User: The target is a MafI family immunity protein from Gammaproteobacteria.
Target sequence: MSDSIDIKIANKKVSTLLNQCREVLCEDAIGEVVHYIEHSEPEIAFEGLLIELMQVDELPQNVDKISCIELGKHLNLDSESVLDDDFWAKFITFIQKPTGSS
Starting antibody Fv, numbered sequentially along each chain: VH: QVQLVESGGGVVQPGGSLRLSCAASGFDFSSSFMHWVRQVPGKGLEWVAIILDTGIFTYYADSVQGRFTISRDNSKKTLFLRMNSLRAEDTAVYYCAKQLNKERVFEYWGQGTLVTVSS VL: DIQMTQSPSTLSASVGDRVTITCRASQGIGESLAWYQQKPGKAPKLLIYKASSLQSGVPSRFSGSGSGTEFTLTITSLQPEDFATYYCQQYKRRRTFGQGTKVEIK

Folding the sequences together gives this model.
Amino acid sequence: MSDSIDIKIANKKVSTLLNQCREVLCEDAIGEVVHYIEHSEPEIAFEGLLIELMQVDELPQNVDKISCIELGKHLNLDSESVLDDDFWAKFITFIQKPTGSS
Amino acid sequence: QVQLVESGGGVVQPGGSLRLSCAASGFDFSSSFMHWVRQVPGKGLEWVAIILDTGIFTYYADSVQGRFTISRDNSKKTLFLRMNSLRAEDTAVYYCAKQLNKERVFEYWGQGTLVTVSS
Amino acid sequence: DIQMTQSPSTLSASVGDRVTITCRASQGIGESLAWYQQKPGKAPKLLIYKASSLQSGVPSRFSGSGSGTEFTLTITSLQPEDFATYYCQQYKRRRTFGQGTKVEIK
């Protein structure tokens, strides 16, 4: 099995998600997510990205929530987190919120 | 040869502050995930904090969240722990530890530095 | 929080003995378990990770097994340098340690 092909696909998907979220993130957060994409660590990039989005409590409306959940599962973040041990539960609660002002 | 050398421990009163340092050598510090782990004398071990390779992403045990700050200087190969609002239960030997790749286990440990919080 | 309980707390053994230490998790942790050895005045040393993977430089007389909630560290011919305290650590959810098992000279 070629993990390099799966990593390249995951990197592209995380990069696309990052680009959709740039307007709600600070430059330091963007730079960190890019760092982990460039080092072929898409699971850290994704988890870090969503932690930053949860901190600002905003998800751009053009983000496909189903695709976002599927990416997190592909990266095994539903069973093993890298940064926040409670990530998946928080992420699912966050992603399932109605979009808009809060 | 991998070395991790902690310093900065001492005796401090409750509510006080300390800054611990850990000098690293013999491995690629700037690409390593680093931790602080503590051990109360005569008791078990407790994980304290993690900092990822760039120094931006950090996480803390609930017992120290908001009081402790982990940081690193990759150019000086040094890990830090700033401890504020110290409590008696923070009394411990503090170890600097290097993570084993992406397994959340501690491959290399320093010899530790003692922090005693008492009046 | 996932609590880790080791048994026994203290174990008396002779050189050459087979020693078994058990670690129990309060919730399933898969294979995300490590074992450490600590001698007095020294830092812990990693022996085993992922339940059964032997760390580089650790003698083959050390072995680990288990998954889910119950795990075992085995030393198949105790040597004089093996008298120490042993800790398990889970890393499925946060990082918590067992309270330790002291292996003493009988």

Model: All structures and effects on binding here are computed predictions, not measurements.

User: Could you check whether H:R104K with L:R93K gives the target a stronger partner than the starting design?

Model: Yes, a stronger predicted partner, and both edits carry forward. In heavy-chain CDR-H3, H:Lys104 keeps arginine's hydrogen bond to the backbone of the target's Ser81, rests against Val82 and adds a salt bridge to Asp85. In light-chain CDR-L3, L:Lys93 gives up arginine's bridge to Asp86, and H:Lys102 also loses one to Glu43. This mutant alone cannot assign the credit. Throughout, residues without a chain prefix are the target's.

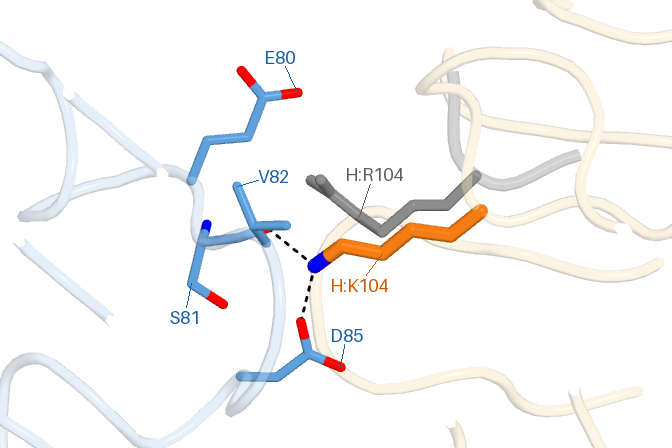
H:R104K near Ser81, Val82 and Asp85, with the old side chain gray, the new one orange and target residues blue. Only one of the repeated predictions is pictured each time, with dashes for its possible hydrogen bonds; a bond that most other predictions lack is treated as absent in the text.

User: Is the L:K93R mutant an improvement over the best design so far?

Model: No, it's predicted to be on par, so lysine stays. Arginine restores the bridge to Asp86, which L:Lys93 only grazes, to no evident benefit. That points to H:R104K as the source of the earlier gain.

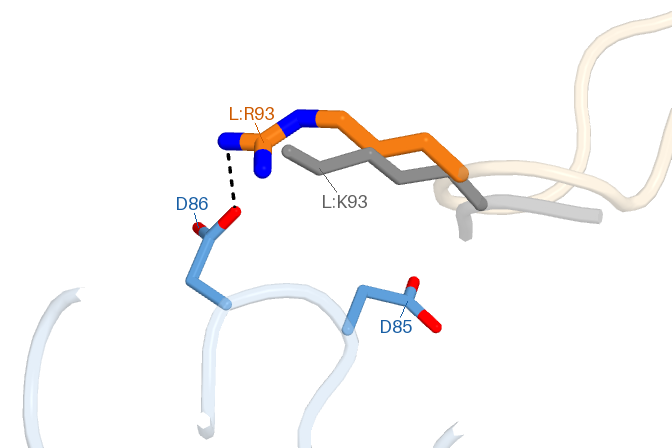
L:K93R near Asp85 and Asp86.

User: What's the likely effect of H:L52T?

Model: Likely a large loss in binding. H:Leu52, in CDR-H2, nestles against Tyr36 and Leu83. The mutant yields no reliable bound arrangement, so its contacts are unknown, but a shorter, polar threonine may leave that hydrophobic spot underfilled.

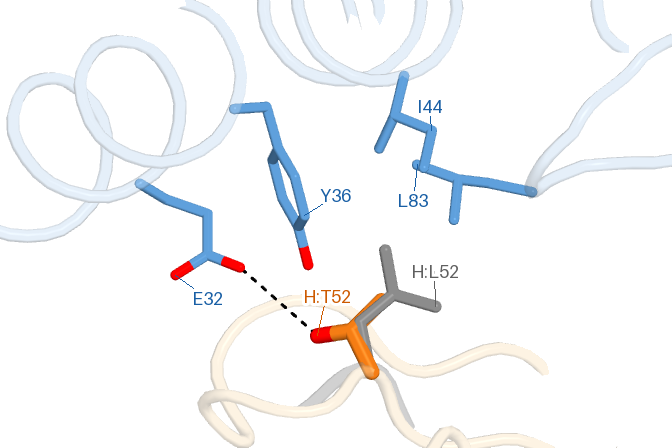
H:L52T near Tyr36, Ile44 and Leu83.

User: Does H:F57W give the target a stronger partner?

Model: Yes, a stronger one in the predictions, and it becomes the best design so far. In CDR-H2, H:Phe57 lies against Glu32, Tyr36, Gly48 and Leu83. Tryptophan keeps these, extends to Val33 and Ile44, and hydrogen-bonds to Glu52. Its larger ring and NH donor probably suit this partly hydrophobic, partly acidic surface.

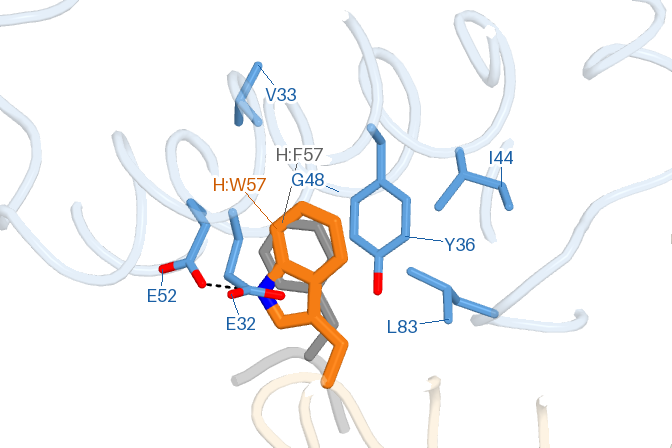
H:F57W among Glu32, Val33, Tyr36, Ile44, Gly48, Glu52 and Leu83.

User: Is H:L52K with L:R95L an improvement?

Model: No, it's predicted to be a big step backward, and the complex cannot be modelled with confidence. One edit puts a charge where leucine met Tyr36 and Leu83. The other removes the CDR-L3 arginine that paired with Asp85. Either or both could be responsible.

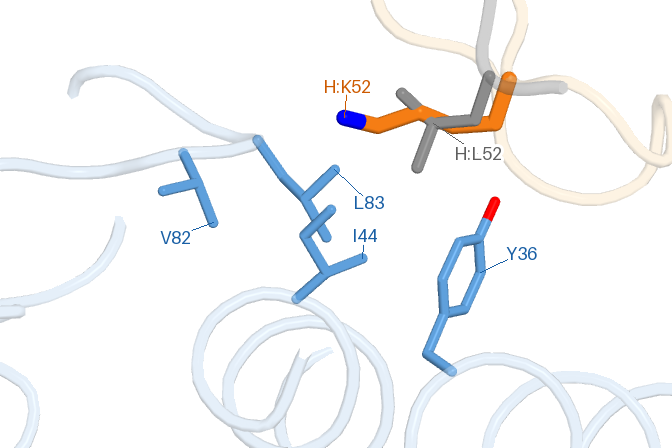
H:L52K near Tyr36, Val82 and Leu83.

User: What's the likely effect of H:L52W with L:Y91M?

Model: Likely a large loss in binding. H:Trp52 keeps Leu83 but loses Tyr36, and H:Trp57 slips off Val33, which suggests crowding. L:91, in CDR-L3, makes no consistent target contact with either side chain, though an indirect effect remains possible.

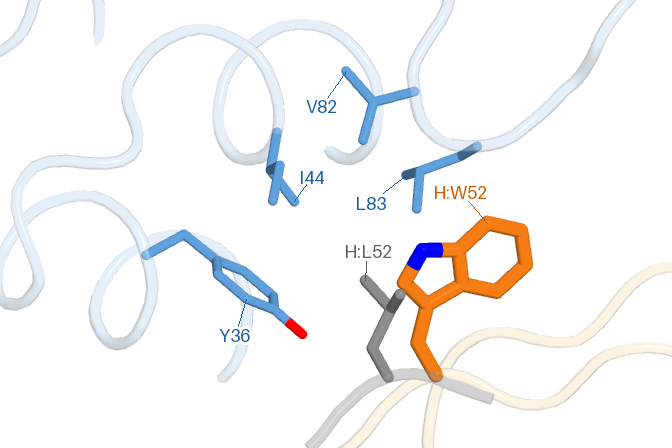
H:L52W near Tyr36, Ile44 and Leu83.

User: Could you check whether L:Y91W with L:R94L makes a stronger partner?

Model: No, an equivalent one as modelled, so neither edit is kept. L:Trp91 has no lasting hold on the target either. In CDR-L3, L:Leu94 gives up arginine's salt bridge to Asp85, yet still leans on that residue and hydrogen-bonds to it through its own backbone. The charge here may be dispensable.

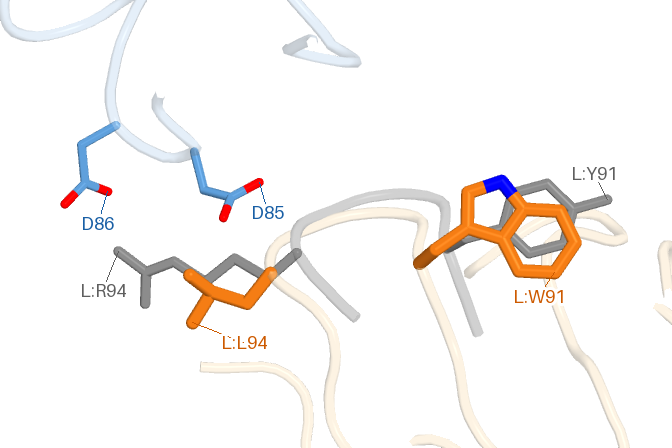
L:R94L and L:Y91W, with Asp85 and Asp86.

User: Is the H:F33Y mutant an improvement?

Model: No, it's predicted to be on par, and phenylalanine stays. H:Phe33, in CDR-H1, touches Tyr36 and Ile44. Tyrosine retains only Ile44, and its hydroxyl finds no target partner.

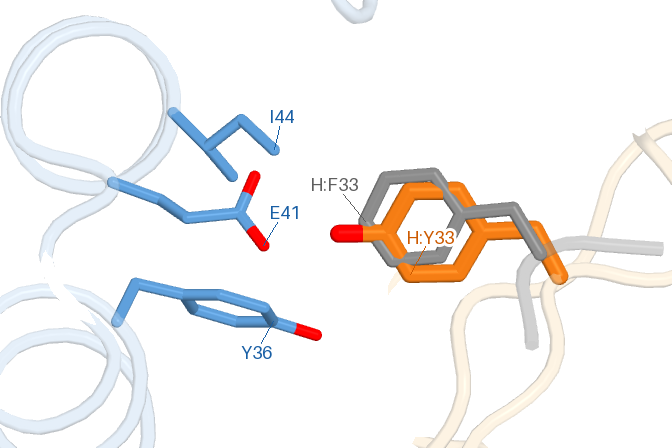
H:F33Y near Tyr36, Glu41 and Ile44.

User: What's the likely effect of H:F33I with H:L52M?

Model: Likely a loss in binding. H:Ile33 loses the ring's contacts with Tyr36 and Ile44, while H:Met52 keeps Leu83 but trades Tyr36 for Ile44. H:Lys104 picks up a bond to the Val82 backbone and its intermittent bridge to Asp85, apparently too little to compensate. Poorer packing around Tyr36 may be the cause, and both edits contribute to it.

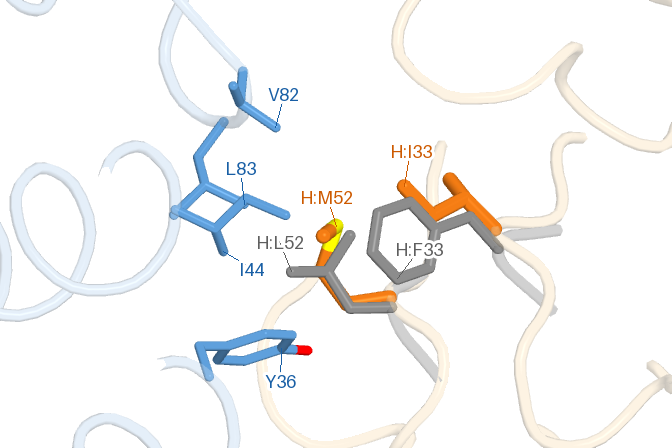
H:L52M and H:F33I near Tyr36, Ile44 and Leu83.

User: Does H:W57Y give the target a stronger partner?

Model: No, a weaker predicted one. Tyrosine still meets Tyr36, Ile44, Gly48 and Leu83, but loses Glu32, Val33 and the hydrogen bond to Glu52, although H:Lys104 gains a bond to the Val82 backbone. Like phenylalanine, it seems to lack tryptophan's reach.

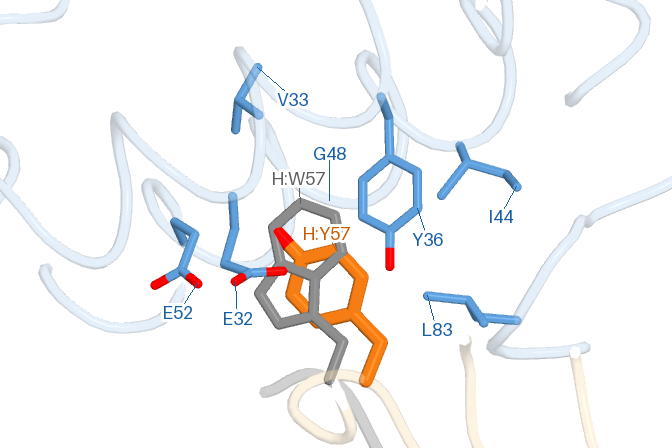
H:W57Y among Glu32, Val33, Tyr36, Ile44, Gly48, Glu52 and Leu83.

User: Is H:L52W on its own an improvement?

Model: No, it's predicted to be a major step backward. Again H:Trp52 holds Leu83 but not Tyr36, and H:Trp57 loses Val33. This edit is enough for a large loss without L:Y91M, probably because the bulky ring disturbs the packing around it.

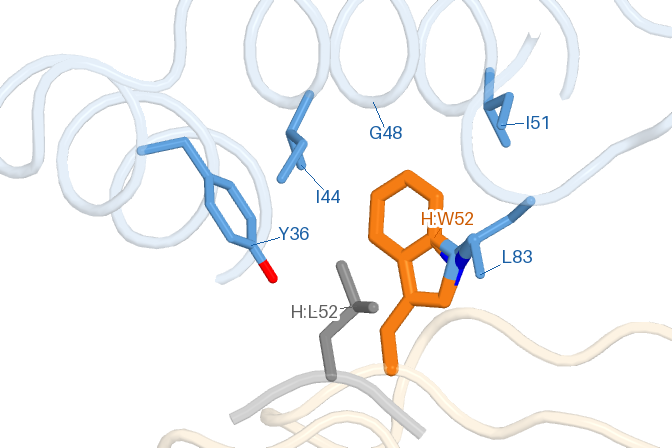
H:L52W near Tyr36, Ile44, Ile51 and Leu83.

User: What's the likely effect of H:K102N?

Model: Likely no real change, so lysine stays. In CDR-H3, H:Lys102 forms a salt bridge with Glu41, which asparagine merely brushes. Meanwhile Asp85 switches its bridge from L:Arg94 to H:Lys104. The Glu41 pairing appears to add little.

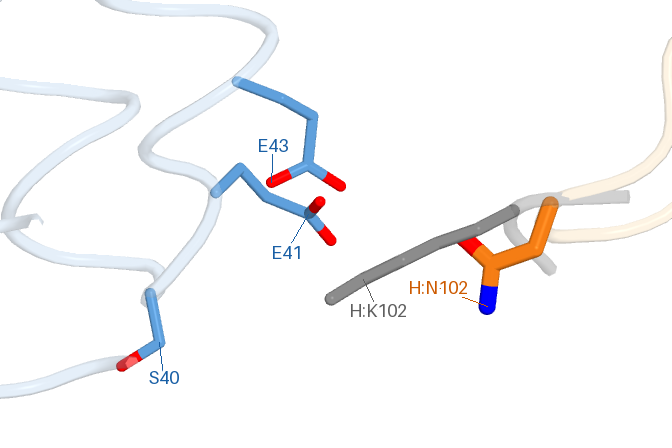
H:K102N near Ser40, Glu41 and Glu43.

User: Could you check whether H:I56V makes a stronger partner?

Model: No, an equivalent one in the predictions, and it isn't kept. H:Ile56, in CDR-H2, rests on Glu32, and the smaller valine does the same.

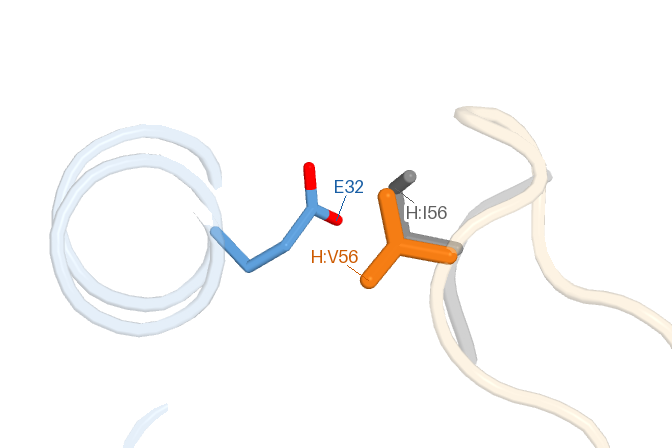
H:I56V beside Glu32.

User: Is the H:I56H mutant an improvement?

Model: No, it's modelled as on par, so isoleucine stays. Histidine keeps Glu32, reaches Asp28 and hydrogen-bonds to Glu52. The contacts don't explain why these additions bring no gain.

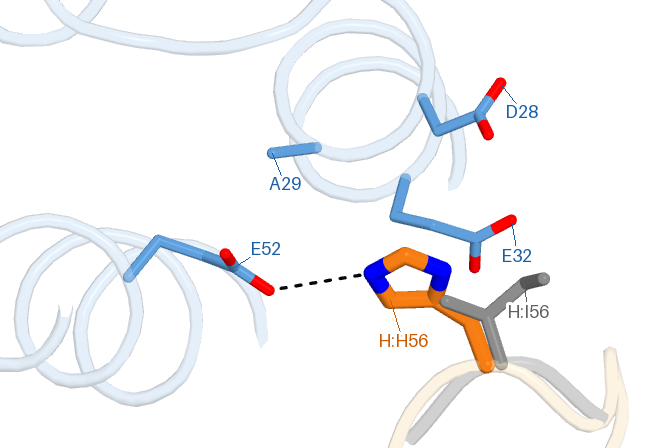
H:I56H near Asp28, Glu32 and Glu52.

User: What's the likely effect of H:I56Y?

Model: Likely a gain in binding, making this the best design so far. Where isoleucine met only Glu32, tyrosine lies across Asp28, Ala29 and Glu32, although H:Trp57 lets go of Ile44. Its longer ring system may help by covering more of this helix, including Ala29, which valine and histidine also missed.

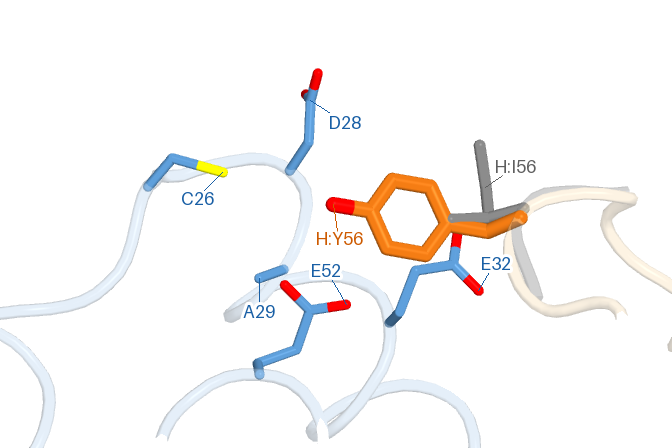
H:I56Y near Asp28, Ala29 and Glu32.

User: Does H:L52V with H:T54M give the target a stronger partner?

Model: No, a weaker one as predicted. H:Val52 hardly reaches Tyr36 and Leu83. Nearby in CDR-H2, H:Met54 keeps His35 but loses threonine's contact and hydrogen bond with Glu32. H:Phe33 also leaves Ile44 and H:Trp57 leaves Val33, though H:Tyr56 gains a bond to the Ala29 backbone. The loop seems less well seated, but neither edit can be singled out.

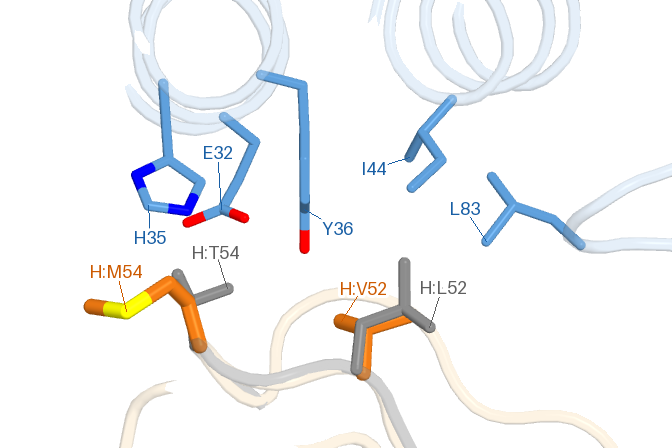
H:T54M and H:L52V near Glu32, His35, Tyr36 and Leu83.

User: Is the L:R94H mutant an improvement?

Model: No, it's predicted to be on par, and arginine stays. Histidine replaces the salt bridges to Asp85 and Asp86 with side-chain and backbone hydrogen bonds to Asp85, while H:Tyr56 bonds to the Ala29 backbone. As with leucine, staying against Asp85 seems sufficient.

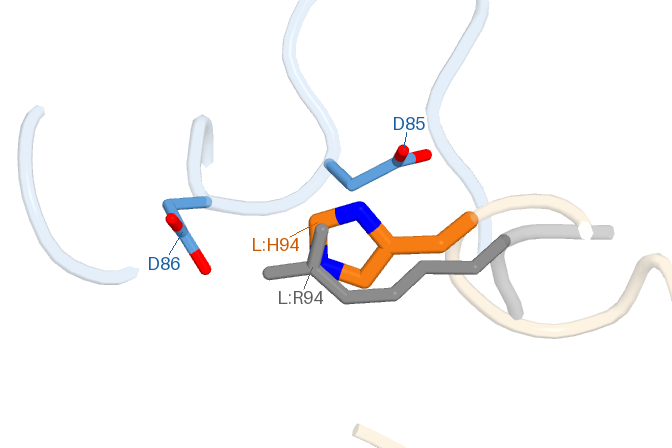
L:R94H near Asp85 and Asp86.

User: What's the likely effect of H:D53G with L:R94Y?

Model: Likely a loss in binding, so neither is kept. In CDR-H2, glycine removes the hydrogen bonds from H:Asp53 to His35 and Tyr36. L:Tyr94 loses arginine's salt bridges but hydrogen-bonds to Asp86 and, through its backbone, to Asp85. Since L:94 tolerated other changes, H:D53G is the likelier cause, though it isn't tested alone.

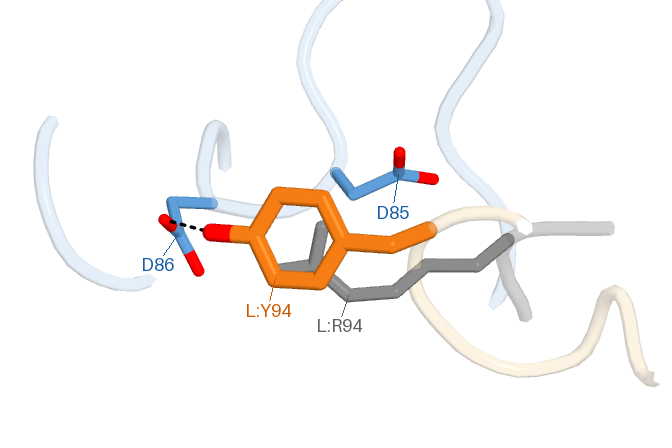
L:R94Y near Asp85 and Asp86.

User: Which design is best overall?

Model: The one carrying H:I56Y, H:F57W, H:R104K and L:R93K. It is predicted to bind far better than the start, with a confidently modelled interface.
Final sequence: VH: QVQLVESGGGVVQPGGSLRLSCAASGFDFSSSFMHWVRQVPGKGLEWVAIILDTGYWTYYADSVQGRFTISRDNSKKTLFLRMNSLRAEDTAVYYCAKQLNKEKVFEYWGQGTLVTVSS VL: DIQMTQSPSTLSASVGDRVTITCRASQGIGESLAWYQQKPGKAPKLLIYKASSLQSGVPSRFSGSGSGTEFTLTITSLQPEDFATYYCQQYKKRRTFGQGTKVEIK

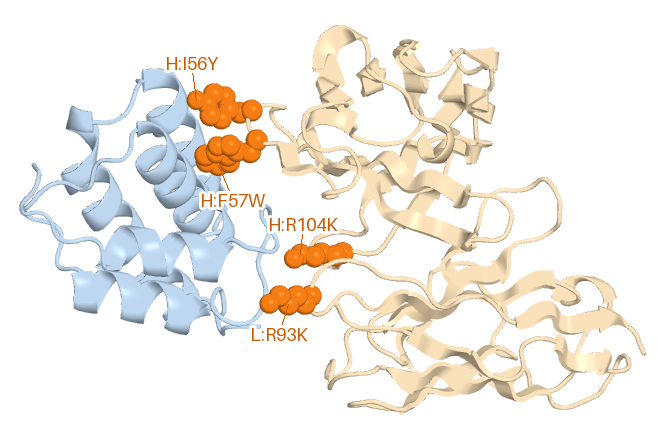
The final complex, with the target pale blue, the binder pale orange and the changed side chains as orange spheres.

User: What does this target want from a binder?

Model: The predictions favor close packing by CDR-H2 against the target's helices and Leu83. That means leucine at H:52 against Tyr36 and Leu83, tryptophan at H:57 reaching Val33 and bonding to Glu52, and tyrosine at H:56 across Asp28, Ala29 and Glu32. Less certainly, they favor an aromatic ring at H:33 against Ile44 and the hydrogen bonds of H:Asp53 and H:Thr54. H:Tyr59 also meets Ile51, Leu83 and Asp84, but is never varied.

At the target's acidic loop, they favor lysine at H:104 beside Ser81 and Val82. L:Arg95 pairs with Asp85, though its own worth is unresolved. The salt bridges from H:102, L:93 and L:94 appear expendable, so extra charge pairs need not improve predicted binding. Avoid a smaller ring at H:57 and, above all, replacing H:Leu52: every mutant that does so is predicted to bind worse.